Designing an antibody against a PF11823 family protein

A phenylalanine on a helix of the target lies where both chains of the starting antibody can reach it. The target is a PF11823 family protein from the Terrabacteria group, and the binder is an antibody Fv with a heavy chain (HC) and a light chain (LC).

Target sequence: MRYVALFYSHFGAIRFHGLCQKAGWSARMGPVPRALSSSCGTCVRYEGERPCPVPTMPEEVEGIFEEEEEGYRKVFARED

Starting design: VH: QVHLQQSGAELMKPGASVKISCKATGYTLSKYFTEWVKQRPGHGLEWLGEILAGDGTTHYNEKFKGKATFTTDTSSNTAYMQLSSLTSEDSAVYYCSRLDAELDEYYWGQGTSVTVSS VL: DIVMTQATPSIPVTPGESVSISCRSNKSLFEGKRNDILYWFLQRPGQSPRLLIFRASNRASGVPDRFSGSGSGTAFTLRISRVEAADVGIYFCLQMLEVPITFGAGTKLELK

Predicted starting complex, target first:
């Protein structure tokens, strides 16, 4: 499945990308798609078997979306 | 052991181009961003940008877009920065560094002095 | 761009004294619940920068406990207790909340 992760900081995007690489997942950093918004302008687009490559969602992750043919479906949102 | 070895000092004429190398040992270049930083006396440190060798992701500081170009050679585990159309404003020490955001580690090369004579 | 300000360019000290170095940002560096994406480096004469403090208050490996970082949001302080001759150099703050990564202009610590 293809995902887009959003972050609170550029630091967070770098860290999450590294986690995807450790899991052997295809991952690329890039600008946040126009249909989405986040606290920082950098996202990670990746392919994996599940939304997160590690058991505990990192605090840096603001949200995760599954890529669909014509949009995005939210699969993780930070709870307050 | 993580180490970043930069190429030697460069004496350049205005209008020329120069290419600085940054050889990584102790880690695989494709797994980490390589950061490039400029230091001039009286101007402090300026971030030029970063490159990730694995997927070619590149972020330039808009101020230096067109001046600096980043490339990598994964077979030699080496990052490069080219400076084009050199002027006296480009005379500086240039650093490469590696950020490991998971471990909060930040390693720097020894610096490369570029001097552009008038 | 996030502007990092170190208002004091130079601080003369006598060995054994304590000093504080200030760094301010024009935007909150707070990420999530308890992280400020703020770093402190020391550059000794003729050397490359060395990481002292990561994420505002955490000492990097091998850094003596007489160095401490404090502050949050937009105002940060590096404190050096019992300054030694080896502490001479330029101290920089930097942020990695967003690109471009930006640095303070530096504060030079020098012996009287």
């Amino acid at each position: 499945m293809r995902y887009v992760a959003l972050f609170y900081s550029h630091f967070g995007a770098i860290r999450f990308h590294g986690l995807c690489q450790k899991a052997g997942w295809s991952a690329r950093m890039g600008p946040v798609p126009r249909a989405l918004s986040s606290s920082c302008g950098t996202c990670v687009r990746y392919e994996g078997e599940r939304p997160c490559p590690v058991p505990t969602m990192p605090e840096e992750v603001e949200g995760i979306f599954e890529e669909e043919e014509e949009g995005y479906r939210k699969v993780f949102a930070r709870e307050d | 052991q993580v180490h970043l070895q930069q190429s030697g000092a460069e004496l350049m004429k205005p209008g020329a181009s120069v290419k600085i190398s940054c050889k990584a040992t102790g880690y695989t270049l494709s797994k980490y961003f390589t950061e490039w930083v400029k230091q001039r006396p009286g101007h402090g440190l300026e971030w030029l940008g970063e490159i990730l060798a694995g997927d070619g992701t590149t972020h330039y500081n808009e101020k230096f877009k067109g001046k600096a170009t980043f490339t990598t050679d994964t077979s030699s585990n080496t990052a490069y920065m080219q400076l084009s159309s050199l002027t006296s404003e480009d005379s500086a020490v240039y650093y490469c560094s590696r950020l490991d955001a998971e471990l909060d580690e930040y390693y720097w090369g020894q610096g490369t002095s570029v001097t552009v004579s008038s | 761009d996030i502007v990092m300000t170190q208002a004091t360019p130079s601080i003369p000290v006598t060995p054994g004294e304590s000093v504080s170095i200030s760094c301010r940002s024009n935007k909150s560096l707070f990420e999530g619940k308890r992280n400020d994406i703020l770093y402190w480096f020391l550059q000794r004469p003729g050397q490359s920068p060395r990481l002292l403090i990561f994420r505002a208050s955490n000492r990097a490996s091998g850094v003596p406990d007489r160095f401490s970082g404090s502050g949050s949001g937009t105002a940060f302080t590096l404190r050096i207790s019992r300054v030694e001759a080896a502490d001479v150099g330029i101290y920089f703050c930097l942020q990695m909340l967003e690109v471009p990564i930006t640095f303070g202009a530096g504060t030079k610590l020098e012996l009287k």

Binder residues are marked HC or LC, and numbering runs sequentially along each chain, without a standard antibody scheme. Each design makes one substitution in the reference, the best design so far. All structures here are computed predictions, and the outcomes are calculated from their interfaces, not measured.

At the start, that phenylalanine, target Phe11, touches HC Ala101, LC Ile37 and LC Met96. The backbone of CDR-L3 hydrogen-bonds to the backbone of target His10 and Phe11, while the heavy chain covers target Ile14 and reaches out to Lys22, Arg28 and Met29.

What happens on changing LC asparagine 35 to alanine? This CDR-L1 residue only grazes target Glu59.

Prediction: The design comes out about level, and the reference stays. No reliable pose emerges for the variant, so its contacts are uncertain, but the tie suggests that the asparagine contributes little.

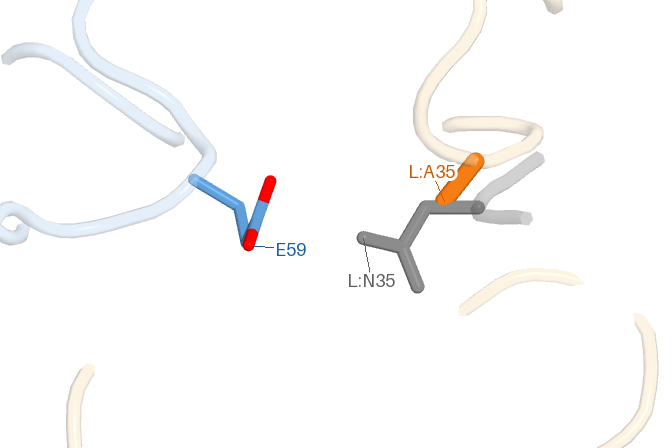
LC asparagine 35 to alanine beside target Glu59, with the old side chain in gray, the new one in orange and the target in blue. In every panel, a dashed line is a polar contact in that particular model; the text goes by what most predictions agree on, which may be fewer bonds.

How does LC glutamate 31 to tyrosine fare? The glutamate, in CDR-L1, lies against target Tyr8 and Ser9 and forms a hydrogen bond with the serine.

Prediction: It comes out behind and is dropped. The tyrosine cannot be placed with confidence. A carboxylate is a good hydrogen-bond acceptor, so losing it beside target Ser9 is a plausible cost.

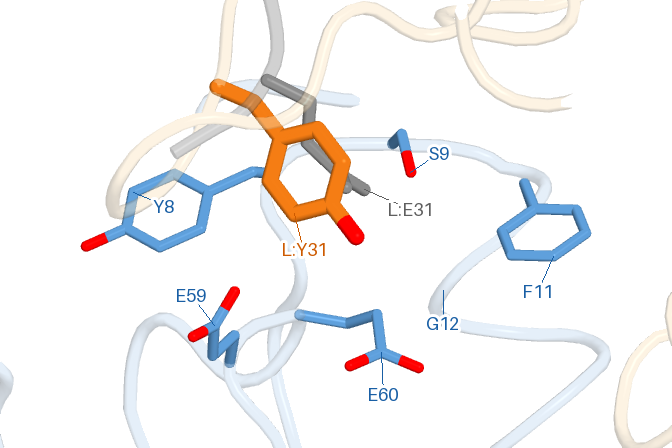
LC glutamate 31 to tyrosine, with target Tyr8, Ser9, Phe11, Gly12, Glu59 and Glu60.

What about HC glutamate 102 to proline? From CDR-H3, this glutamate makes a salt bridge with target Lys22.

Prediction: The reference stays ahead, and the variant has no dependable pose. Proline lacks the charge to pair with lysine and also restricts the backbone, and either could account for the loss.

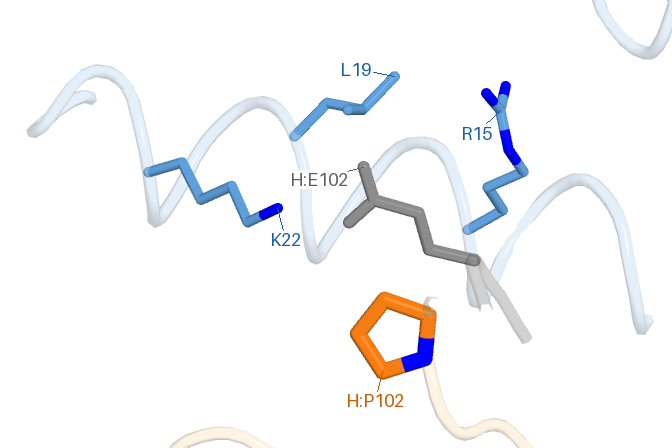
HC glutamate 102 to proline, laid onto the earlier design's pose, with target Arg15, Leu19 and Lys22.

What follows from changing LC leucine 97 to methionine? This CDR-L3 leucine meets the target through a hydrogen bond between its backbone and that of target His10.

Prediction: The design comes out ahead and becomes the reference. LC Met97 keeps the backbone bond and also rests against target Ser9. Its flexible, unbranched side chain probably reaches a surface that leucine misses.

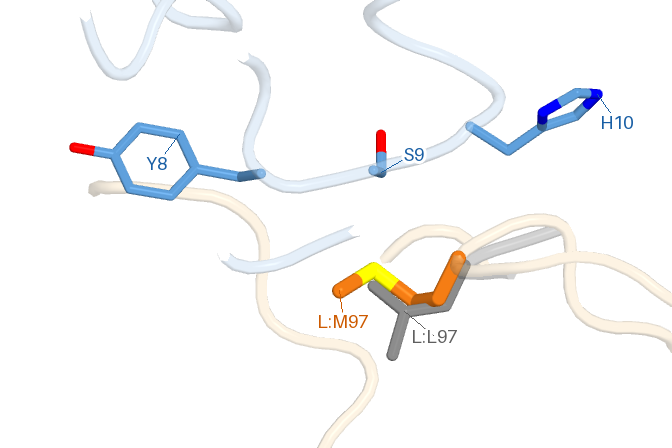
LC leucine 97 to methionine, with target Tyr8, Ser9 and His10.

Where does HC phenylalanine 33 to tryptophan land? The CDR-H1 ring sits against a hydrophobic patch formed by target Ile14 and Met29.

Prediction: The two designs are roughly even, so phenylalanine stays. Tryptophan touches the same residues, which suggests that the smaller ring already covers the patch adequately. A salt bridge appears between HC Asp55 and target Arg28, with no clear overall benefit.

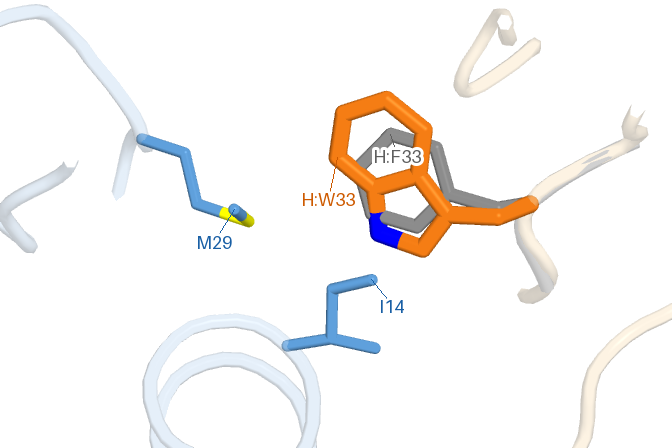
HC phenylalanine 33 to tryptophan, with target Ile14 and Met29.

What does HC alanine 101 to leucine do? In the reference, this CDR-H3 alanine contacts target Phe11, Ile14 and Arg15, with a backbone hydrogen bond to the arginine.

Prediction: The design falls far behind and is set aside. Its pose is unresolved, but crowding is a likely cause: where a methyl group already meets the target helix so closely, leucine may have no room.

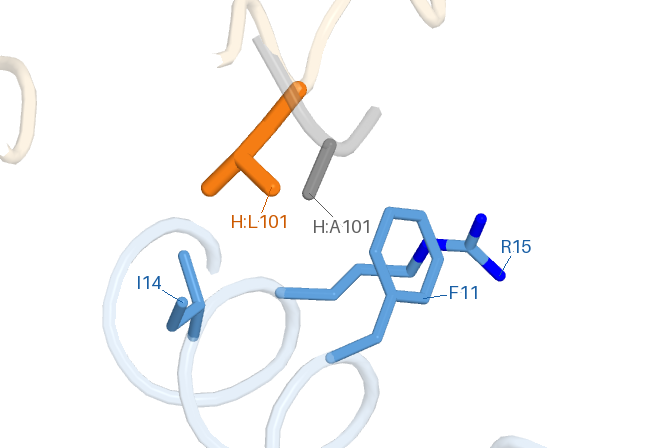
HC alanine 101 to leucine, with target Phe11, Ile14 and Arg15.

How does LC valine 99 to leucine compare? The valine, in CDR-L3, leans on target His10.

Prediction: Neither design pulls ahead, and valine is retained. Leucine still touches target His10. Elsewhere, LC Lys33 gains contact with target Glu59 while HC His59 loses contact with target His10, and these shifts may offset each other.

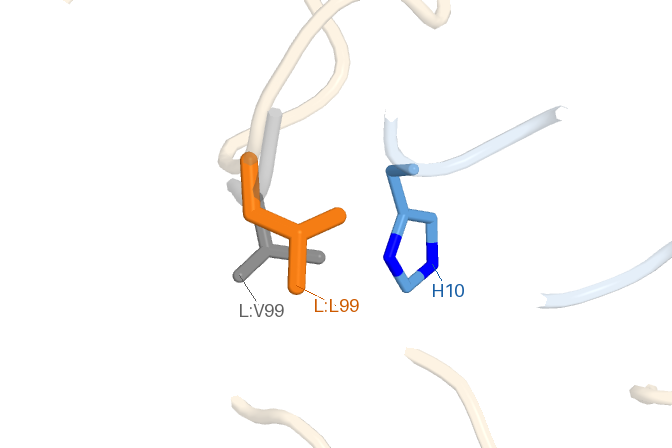
LC valine 99 to leucine, with target His10.

And LC methionine 96 to leucine? This CDR-L3 residue lies against target Phe11, and their backbones share a hydrogen bond.

Prediction: The result is essentially a tie, leaving the reference unchanged. Leucine preserves both interactions. The backbone bond needs no particular side chain, and a hydrophobic group of similar size seems to suit target Phe11 just as well.

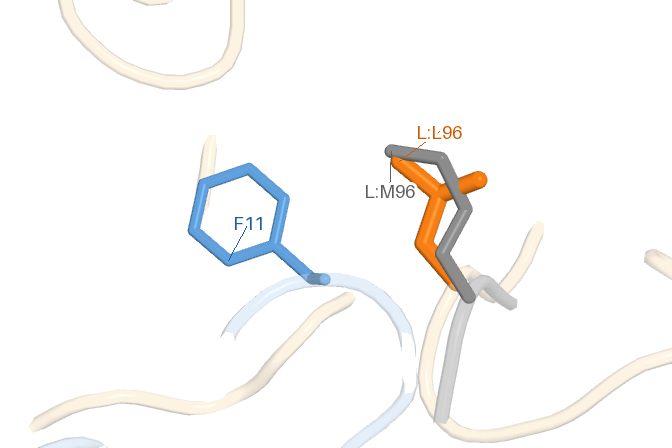
LC methionine 96 to leucine, with target Phe11.

What is the effect of HC glutamate 102 to lysine? In the current reference, the glutamate lies along target Lys22, forms a salt bridge with it and makes a backbone hydrogen bond to target Arg15.

Prediction: This one comes out far behind and is discarded. There is no trustworthy pose to inspect, but a positive charge near target Lys22 and Arg15 would be expected to meet repulsion. Together with the proline result, this points to a preference for negative charge here.

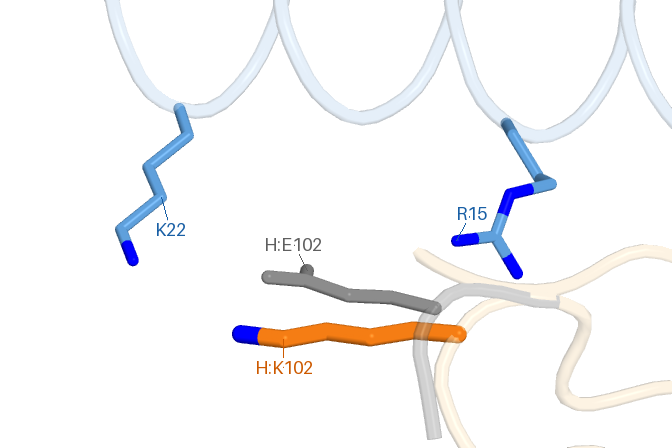
HC glutamate 102 to lysine, with target Arg15 and Lys22.

What comes of LC asparagine 35 to tyrosine? The asparagine still has only its glancing contact with target Glu59.

Prediction: Tyrosine comes out behind, so asparagine remains. The ring merely brushes target Arg15 and Glu59, while LC Arg34 gains contact with Glu59. These contacts do not explain the loss.

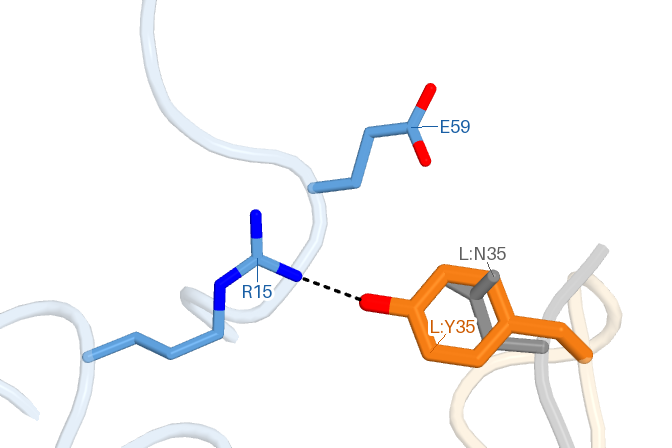
LC asparagine 35 to tyrosine, with target Arg15 and Glu59.

How does LC glutamate 31 to tyrosine fare with LC Met97 now present? Here the glutamate touches target Tyr8, Ser9 and Glu60 and keeps its hydrogen bond to the serine.

Prediction: Again the design lands behind and is not kept. Tyrosine contacts target Tyr8, Glu59 and Glu60, but the hydrogen bond to target Ser9 is gone, as is the contact between that serine and LC Met97. The ring apparently cannot make up for letting go of the serine.

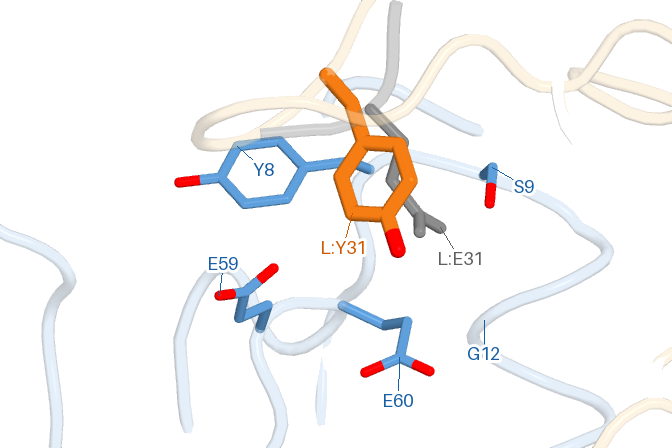
LC glutamate 31 to tyrosine, with target Tyr8, Ser9, Gly12, Glu59 and Glu60.

What if we change LC isoleucine 37 to methionine? This CDR-L1 side chain presses against target Phe11.

Prediction: The reference stays far ahead, and the variant's placement is uncertain. Both side chains are hydrophobic, so shape may be what matters, with compact, branched isoleucine supporting the ring better than a longer, more mobile chain.

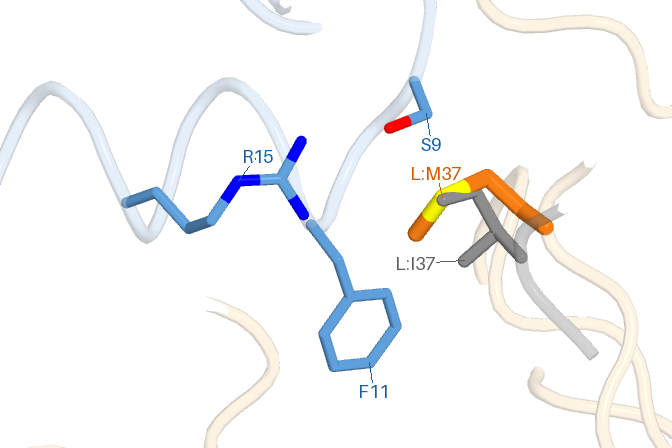
LC isoleucine 37 to methionine, with target Ser9, Phe11 and Arg15.

Where does LC isoleucine 101 to phenylalanine land? This CDR-L3 isoleucine has no consistent contact with the target.

Prediction: The design comes out far ahead and becomes the reference, carrying LC Met97 with it. LC Phe101 reaches target His10, probably filling space beside the histidine ring that isoleucine leaves open. The salt bridge from HC Asp55 to target Arg28 also appears, but it brings no clear gain in the HC Trp33 design, so the new ring contact is the likelier cause.

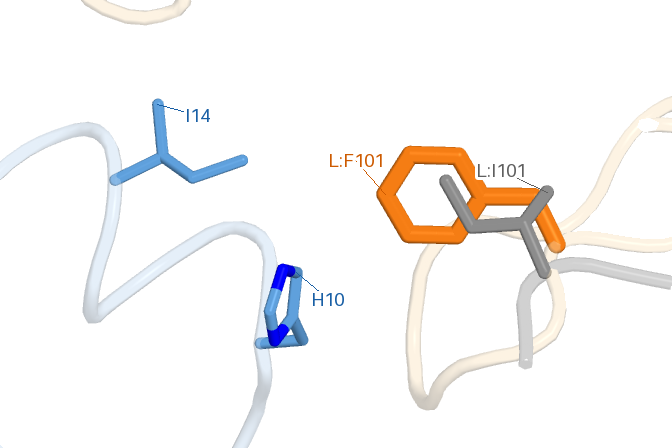
LC isoleucine 101 to phenylalanine, with target His10 and Ile14.

What about HC leucine 52 to phenylalanine? In the reference, this CDR-H2 leucine only skims target His17.

Prediction: Phenylalanine comes out ahead and is carried into the new reference. It lies against target His17 and Gln21, and HC Glu102 gains close contact with target Lys22. The broad, flat ring probably covers this stretch of helix better than leucine can.

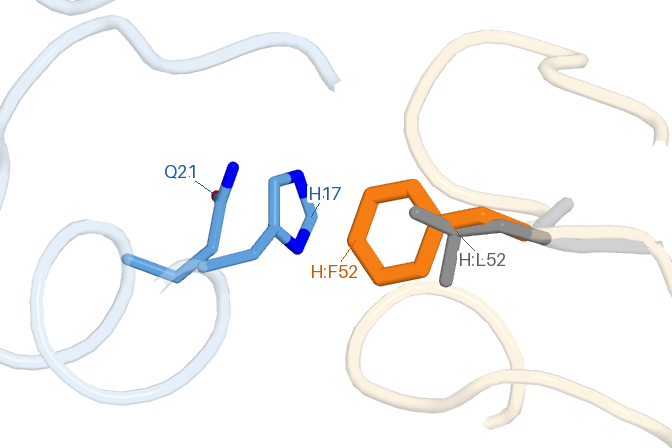
HC leucine 52 to phenylalanine, with target His17 and Gln21.

What happens with LC phenylalanine 101 to tryptophan? The phenylalanine ring rests on target His10.

Prediction: The design comes out behind, so phenylalanine stays. Tryptophan touches target Ile14 as well as His10, but HC Glu102 no longer fits closely against target Lys22. The larger ring may shift the complex enough to loosen the fit elsewhere.

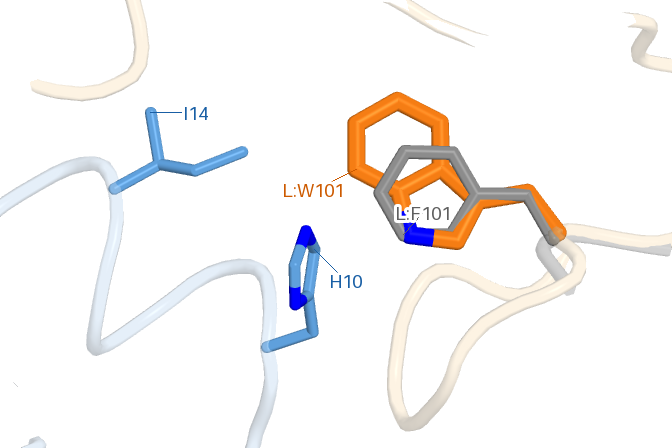
LC phenylalanine 101 to tryptophan, with target His10 and Ile14.

The best design overall combines LC leucine 97 to methionine, LC isoleucine 101 to phenylalanine and HC leucine 52 to phenylalanine. It comes out far ahead of the start in the prediction, with a confidently modelled interface, though whether it really binds is unknown.

Final design: VH: QVHLQQSGAELMKPGASVKISCKATGYTLSKYFTEWVKQRPGHGLEWLGEIFAGDGTTHYNEKFKGKATFTTDTSSNTAYMQLSSLTSEDSAVYYCSRLDAELDEYYWGQGTSVTVSS VL: DIVMTQATPSIPVTPGESVSISCRSNKSLFEGKRNDILYWFLQRPGQSPRLLIFRASNRASGVPDRFSGSGSGTAFTLRISRVEAADVGIYFCLQMMEVPFTFGAGTKLELK

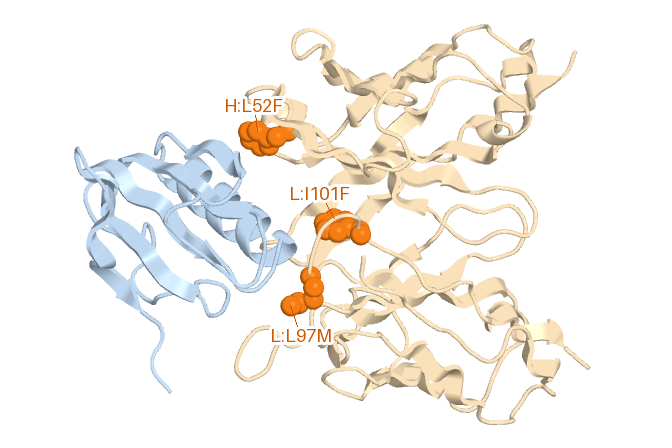
The whole final complex, with the target in pale blue, the binder in pale orange and the side chains that differ from the start as orange spheres.

Against this target, the predictions favor a binder that encloses target His10 and Phe11 while keeping the backbone hydrogen bonds from LC 96 and 97. Around the histidine, they favor phenylalanine at LC 101 and accept valine or leucine at LC 99. Around the phenylalanine, they favor branched isoleucine at LC 37 and small alanine at HC 101, and accept methionine or leucine at LC 96. HC Glu50, HC His59, HC Leu99 and LC Tyr39 also line this core, but no substitution tests them.

Farther out, the predictions favor glutamate at LC 31 and methionine at LC 97 for target Ser9, an aromatic ring at HC 33 for target Ile14 and Met29, phenylalanine at HC 52 for target His17 and Gln21, and a negative charge at HC 102 for target Lys22. They weigh most heavily against leucine at HC 101, lysine at HC 102 and methionine at LC 37, and also against proline at HC 102, tyrosine at LC 31 or 35 and tryptophan at LC 101. Added bulk appears to pay where it closes a gap and leaves the existing contacts intact.